# Nanobody substitutions against an HPr family phosphocarrier protein

Target, an HPr family phosphocarrier protein from Gammaproteobacteria: MKMETARVTNPQGLHARSAATIVKLATLFESSIELKNGAKVANAKNIMALLLLEASKGTQLTVCTDGIDEAQALAQMIRLIEDNFGETSTPSP

Starting nanobody: QLQLVESGGGLVQAGGSMRLSCAASRNIDDMAVGWHRQAPGKQRELVAKILDDMTYYADSVKGRFTISRDNTKNTVYLQMNSLKVEDTAVYYCAAHEIFTQESYWGQGTQVTVSS

Here is the predicted structure of the unmutated complex.
């Protein structure tokens, strides 16, 4: 098992589009992947669980991976969060 | 319903190459599609998977296998190079719905690598 933290920096936080992006990436890996916001824990392959994390901008998420590909899964999940889920950081007008 | 049909398996000498195909009965744009394998007496293992432009490879096949997709044909390919005897297995195509995580599996195709 491996774990690391990353901060949510995108303006809308963890919402439907960013949660879908997480599920897409997580589905590539065999390992179990969990995201934690304090006491709230979500399976990264379950979009509804991710939405219930209520991870707004500024939230520090803990990512936990466990399995044969846990190191690659962790690195890619952290990179995704730090890349603002591939979203722009500028609000649209 | 989704049907997955594998083709391309067979017998090959070690060091050789083989390409597997997985044809889907409908559009697979929002599905993660990939290959698992199971050797006799072993647990099934994920070999490679593709979703959009993202790919995953097991460490045992990195640099030797390449997964690709042709969305106009609803087909996913596994190019296997530098084959080893330990690559001998039944190879299954599998697809996963991203949001429901529902799984669909092909019938499997035997790949046998002889020394």
């Amino acid at each position: 098992m491996k774990m690391e933290t990353a901060r949510v920096t995108n303006p809308q936080g963890l919402h439907a589009r960013s949660a879908a992006t997480i599920v897409k990436l997580a589905t590539l890996f065999e390992s179990s992947i969990e995201l934690k916001n304090g006491a709230k824990v979500a399976n990264a392959k379950n979009i509804m669980a991710l939405l219930l994390l209520e991870a707004s901008k500024g939230t520090q998420l803990t990512v936990c991976t466990d399995g044969i590909d846990e190191a690659q899964a962790l690195a890619q999940m952290i990179r995704l969060i730090e890349d603002n889920f591939g979203e722009t950081s500028t609000p649209s007008p | 319903q989704l049907q997955l049909v594998e083709s391309g398996g067979g017998l090959v000498q070690a060091g050789g190459s083989m390409r597997l195909s997985c044809a889907a009965s409908r559009n697979i744009d929002d599905m993660a599609v990939g290959w698992h394998r199971q050797a006799p007496g072993k647990q099934r293992e994920l070999v490679a998977k593709i979703l959009d432009d993202m790919t995953y490879y097991a460490d045992s096949v990195k640099g030797r296998f390449t997964i690709s997709r042709d969305n106009t044909k609803n087909t996913v390919y596994l190019q296997m190079n530098s084959l080893k005897v330990e690559d001998t297995a039944v190879y299954y195509c599998a697809a996963h719905e991203i949001f429901t995580q529902e799984s669909y599996w092909g019938q499997g195709t035997q790949v046998t690598v002889s020394s």

The site is largely helical, running along target residues Val23 to Leu28 and taking in Ile47 and Gln72, with Phe29, Glu30 and Asp69 contributed by loops. The nanobody meets it mainly through its CDR2 and CDR3 loops. Numbering is sequential along each chain and follows no antibody scheme. All structures and binding changes here are computed, not measured.

## The CDR2 and CDR3 contacts

The first mutant puts valine in place of the binder's Ile50, which only grazes target Leu28. The modeled complex suggests that binding is about the same as for the starting nanobody. Valine grazes Leu28 too, so the missing carbon probably contributes little. The start remains the working design, the one on which the next mutant is built.

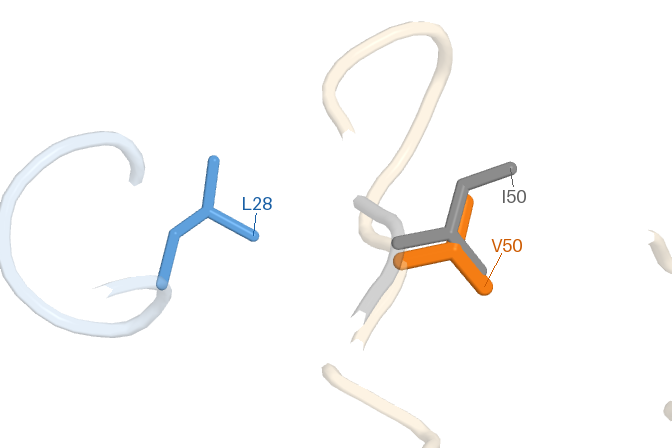
Valine in place of Ile50 beside target Leu28, with the old side chain gray, the new one orange and target residues blue. Here and below, any dashes link polar atoms that lie close in one sampled model; only those that persist from model to model count as bonds in the text.

Next come isoleucine in place of Asp52, which forms a salt bridge with target Lys24, and tyrosine in place of Ile98, which rests on target Val23 and Lys24. The pair makes for a worse predicted binder and is dropped. The model cannot place this mutant reliably. Lost charge pairing and added bulk are both plausible causes, and their effects cannot be separated here.

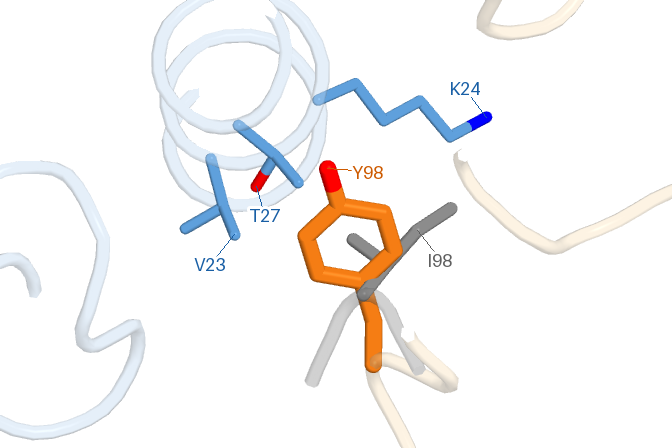
Tyrosine in place of Ile98, laid onto the earlier design's pose, with target Val23, Lys24 and Thr27.

Histidine goes in place of Tyr56, which lies against target Leu28, Phe29, Asp69 and Gln72 and hydrogen-bonds to Asp69. Under this substitution, the interface is predicted to become much stronger, and His56 joins the working design. Histidine keeps the hydrogen bond and, in this model, all the packing except that on Gln72. The contacts do not explain so large a gain, though a smaller polar ring may fit this partly polar patch better.

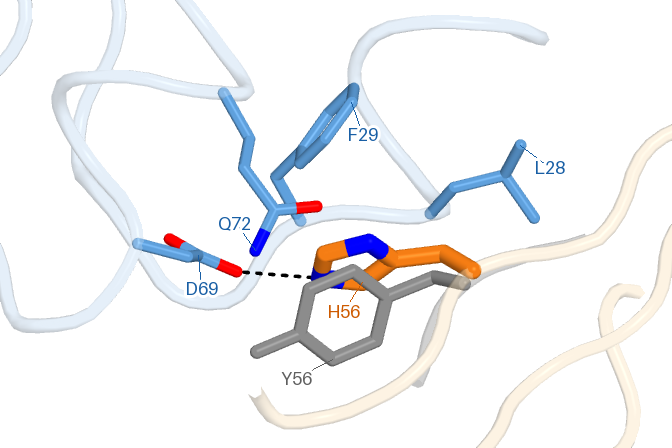
Histidine in place of Tyr56, with target Leu28, Phe29, Asp69 and Gln72.

In CDR3, phenylalanine goes in place of Ile98, the residue over target Val23 and Lys24. The model suggests that this greatly loosens binding, so isoleucine stays. The ring touches the same two residues, which points to shape: a flat aromatic group may sit less well on the helix than a compact, branched chain.

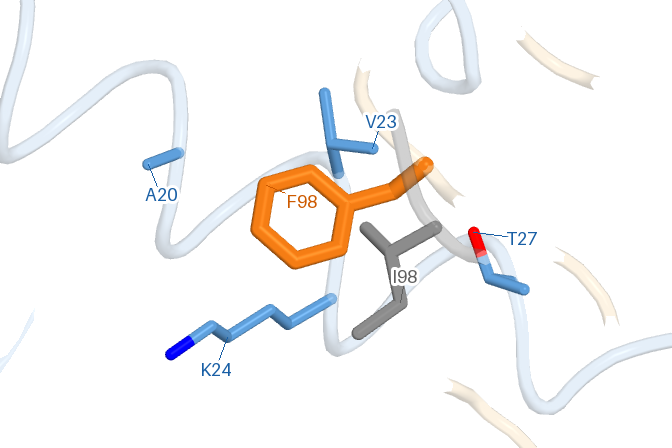
Phenylalanine in place of Ile98, with target Ala20, Val23, Lys24 and Thr27.

Back in CDR2, valine goes in place of Leu51, which contacts target Lys24. This makes for a better predicted binder, and Val51 is carried forward. Valine touches target Leu28 as well as Lys24, while the binder's Gln101 gains a hydrogen bond to target Thr27. The loops may be settling a little differently against the helix.

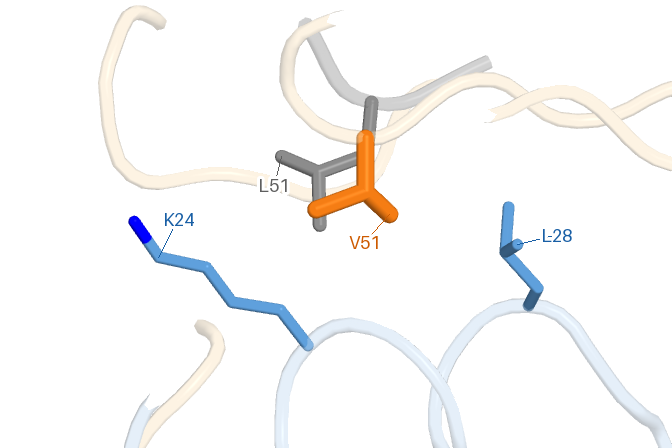
Valine in place of Leu51, with target Lys24 and Leu28.

The next mutant has tyrosine in place of His56. In the current model, histidine contacts target Leu28, Phe29, Asp69 and Gln72, hydrogen-bonding to the last two. With tyrosine, the interface is expected to become weaker, so His56 stays. Tyrosine keeps the packing but makes neither hydrogen bond, and a new bond from the binder's Tyr57 backbone to Gln72 apparently does not compensate.

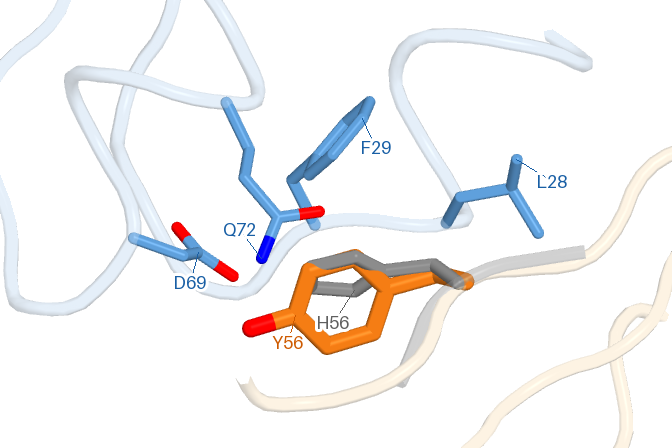
Tyrosine in place of His56, with target Leu28, Phe29, Asp69 and Gln72.

## The target helix from Val23 to Leu28

One mutant combines tryptophan in place of Lys49 with asparagine in place of Gln101. The lysine hydrogen-bonds to the backbone of target Thr27 and leans on Leu28, while the glutamine bonds to Thr27 and touches target Lys45. Modeling suggests far looser binding, and neither substitution is kept. No dependable pose emerges. Both alter hydrogen-bond partners of Thr27, so either could be responsible.

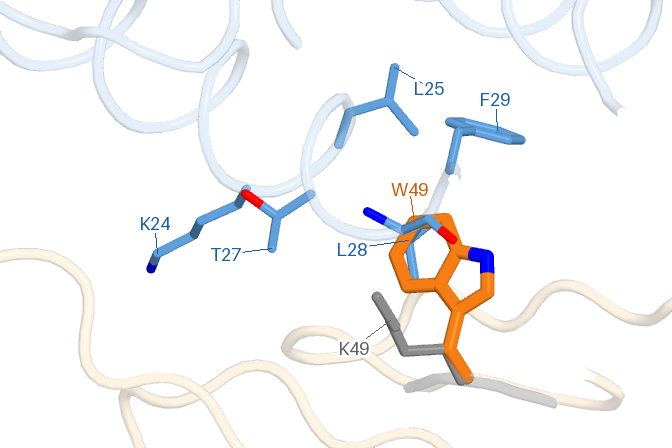
Tryptophan in place of Lys49, laid onto the earlier design's pose, with target Lys24, Leu25, Thr27, Leu28 and Phe29.

Serine in place of Lys49 changes only the residue spanning the target's Thr27 backbone and Leu28. The result is a far worse predicted binder, and lysine is retained. Again the pose is uncertain. Serine can donate a hydrogen bond, but it is probably too short to reach that backbone or cover the leucine.

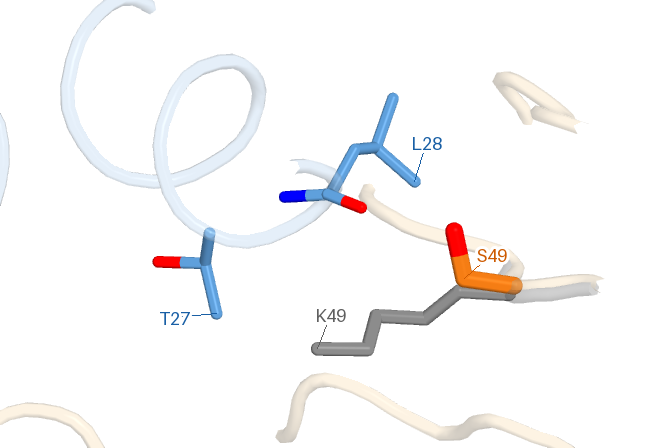
Serine in place of Lys49, laid onto the earlier design's pose, with target Thr27 and Leu28.

Methionine goes in place of Val51, which sits against target Lys24 and Leu28. The computed interface becomes neither stronger nor weaker, and valine stays. Methionine keeps both contacts, and the binder's Gln101 adds a hydrogen bond to the backbone of target Lys45. Touching Leu28, which valine and methionine do and the original leucine does not, may matter more than size.

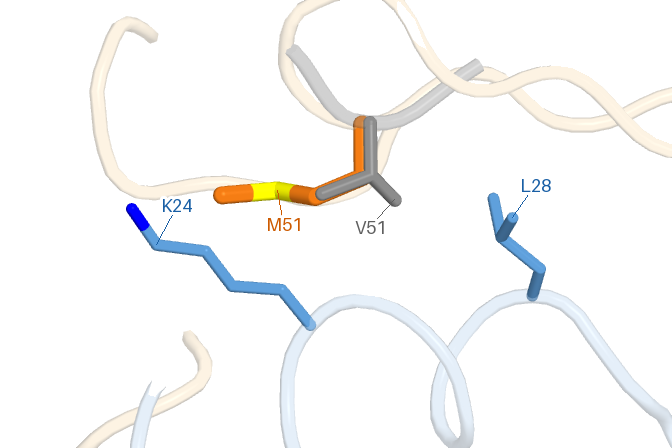
Methionine in place of Val51, with target Lys24 and Leu28.

Histidine goes in place of Ile98, which now covers target Val23, Lys24 and Thr27. The modeled complex suggests much looser binding, so the working design stands. Histidine meets the same residues, but Thr27 loses its packing with binder Ala32 and its hydrogen bond with binder Gln101, which bonds to the target's Lys45 backbone instead. As with phenylalanine, a ring seems poorly suited here.

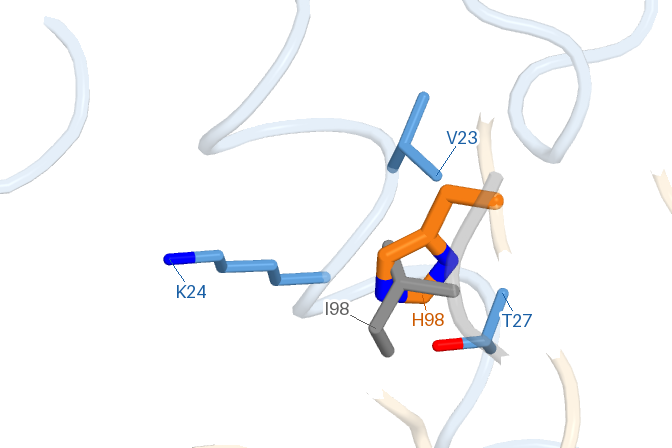
Histidine in place of Ile98, with target Val23, Lys24 and Thr27.

## Around target Leu28 and Phe29

Phenylalanine goes in place of His56, which lies on target Leu28, Phe29, Asp69 and Gln72 and hydrogen-bonds to the polar pair. This makes for a worse predicted binder and is set aside. The packing survives, but phenylalanine's side chain cannot form those bonds. Together with the tyrosine results, this suggests that the patch prefers a ring that is both small and polar.

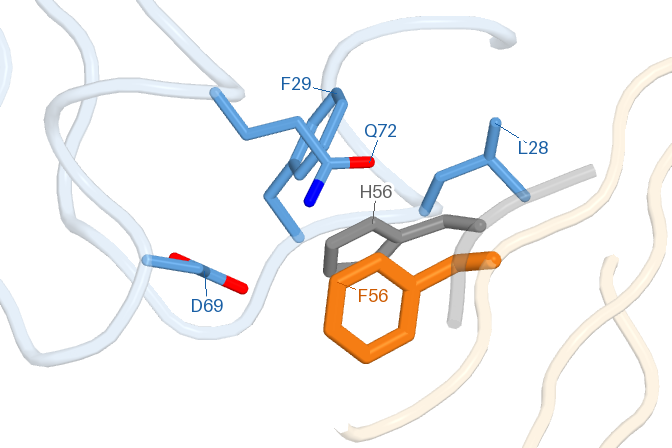
Phenylalanine in place of His56, with target Leu28, Phe29, Asp69 and Gln72.

Next door, leucine goes in place of Thr55, which only brushes target Leu28. The interface is predicted to stay about as strong, and threonine remains. Leucine is just as marginal a contact, so its hydrophobic surface probably goes unused. The binder's Ala32 loses contact with target Thr27 at no evident cost.

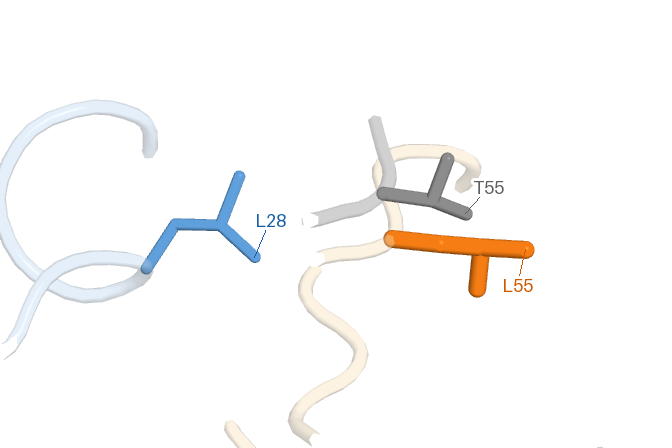
Leucine in place of Thr55, with target Leu28.

Aspartate goes in place of Lys49, the partner of the target's Thr27 backbone and Leu28. The model suggests that binding loosens sharply, and lysine stays. The mutant has no trustworthy pose. Short and negatively charged, aspartate likely offers neither lysine's reach nor a donor for a backbone carbonyl.

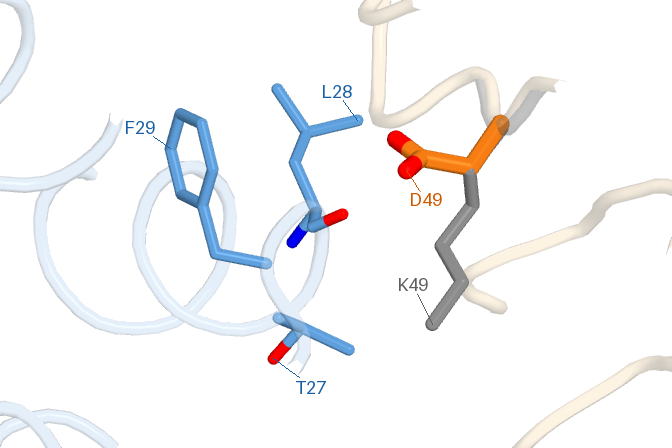
Aspartate in place of Lys49, laid onto the earlier design's pose, with target Thr27, Leu28 and Phe29.

## Around target Thr27 and Lys24

This mutant pairs isoleucine in place of Thr55 with threonine in place of His96. The old residues make only glancing contact with target Leu28 and Thr27, respectively. Together the substitutions make for a better predicted binder, and both enter the working design. Ile55 still just skims Leu28, whereas Thr96 packs against Thr27. That closer fit could explain the gain, but neither substitution is tested alone.

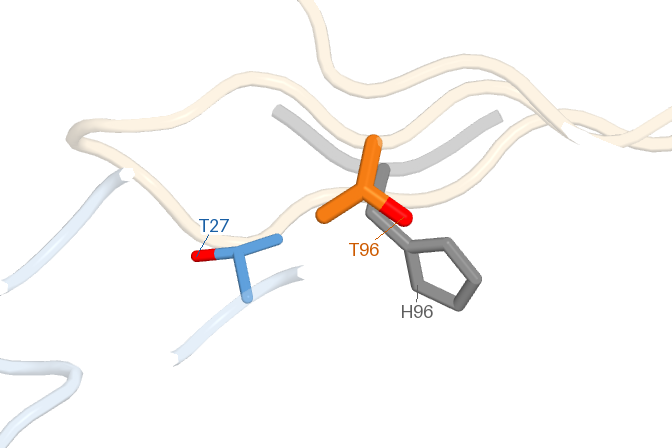
Threonine in place of His96, with target Thr27.

Tryptophan goes in place of Asp52, which touches target Lys24 and forms a salt bridge with it. The interface is expected to become much weaker, so aspartate is kept. Tryptophan still touches Lys24 but cannot pair with its charge, the likely main cost. Binder Ala32 and His56 also lose their packing on target Thr27 and Gln72, respectively, and a new salt bridge from binder Lys49 to target Glu30 does not make up the difference.

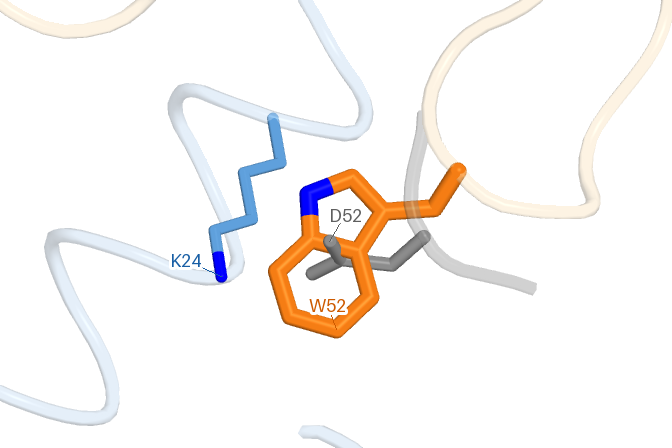
Tryptophan in place of Asp52, with target Lys24.

Phenylalanine in place of Lys49 comes with glutamate in place of Val51. Both old residues touch target Leu28, with lysine also bonding to the target's Thr27 backbone and valine meeting its Lys24. Modeling suggests far looser binding, and the pair is dropped. No reliable complex is predicted. The result resembles the other Lys49 replacements, leaving glutamate's own effect unknown.

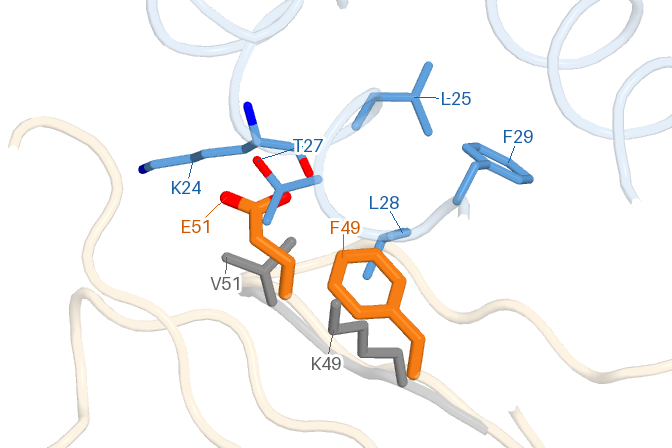
Phenylalanine in place of Lys49 and glutamate in place of Val51, laid onto the earlier design's pose, with target Lys24, Leu25, Thr27, Leu28 and Phe29.

## The whole interface

The best design carries Val51, Ile55, His56 and Thr96. Its interface is modeled with confidence, and it is predicted to bind far better than the start.

Final nanobody: QLQLVESGGGLVQAGGSMRLSCAASRNIDDMAVGWHRQAPGKQRELVAKIVDDMIHYADSVKGRFTISRDNTKNTVYLQMNSLKVEDTAVYYCAATEIFTQESYWGQGTQVTVSS

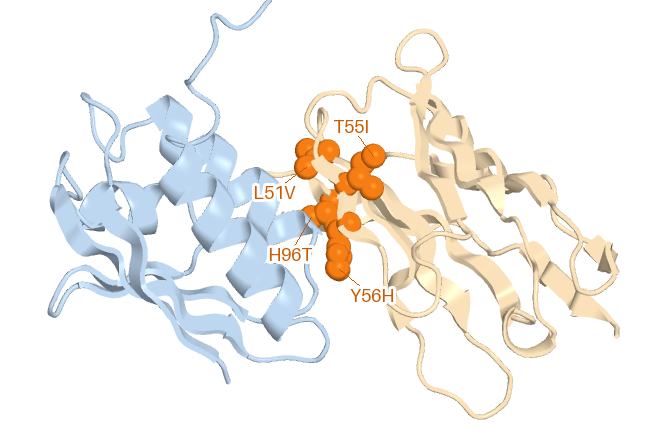
The final complex, with the target pale blue, the binder pale orange and side chains that differ from the start as orange spheres.

The predictions favor three polar anchors in the binder's CDR2: Lys49 reaching the target's Thr27 backbone, Asp52 pairing with target Lys24, and His56 bonding to target Asp69 and Gln72 while covering Leu28 and Phe29. Along the helix, they favor valine or methionine at binder position 51 and a branched aliphatic residue, isoleucine, at 98. Binder Thr96 is favored in combination with Ile55, while positions 50 and 55 lie at the margin and tolerate the aliphatic substitutions tried.

The models argue against replacing the binder's Lys49, trading the charge at 52 for hydrophobic bulk, enlarging the ring at 56 or putting a ring at 98.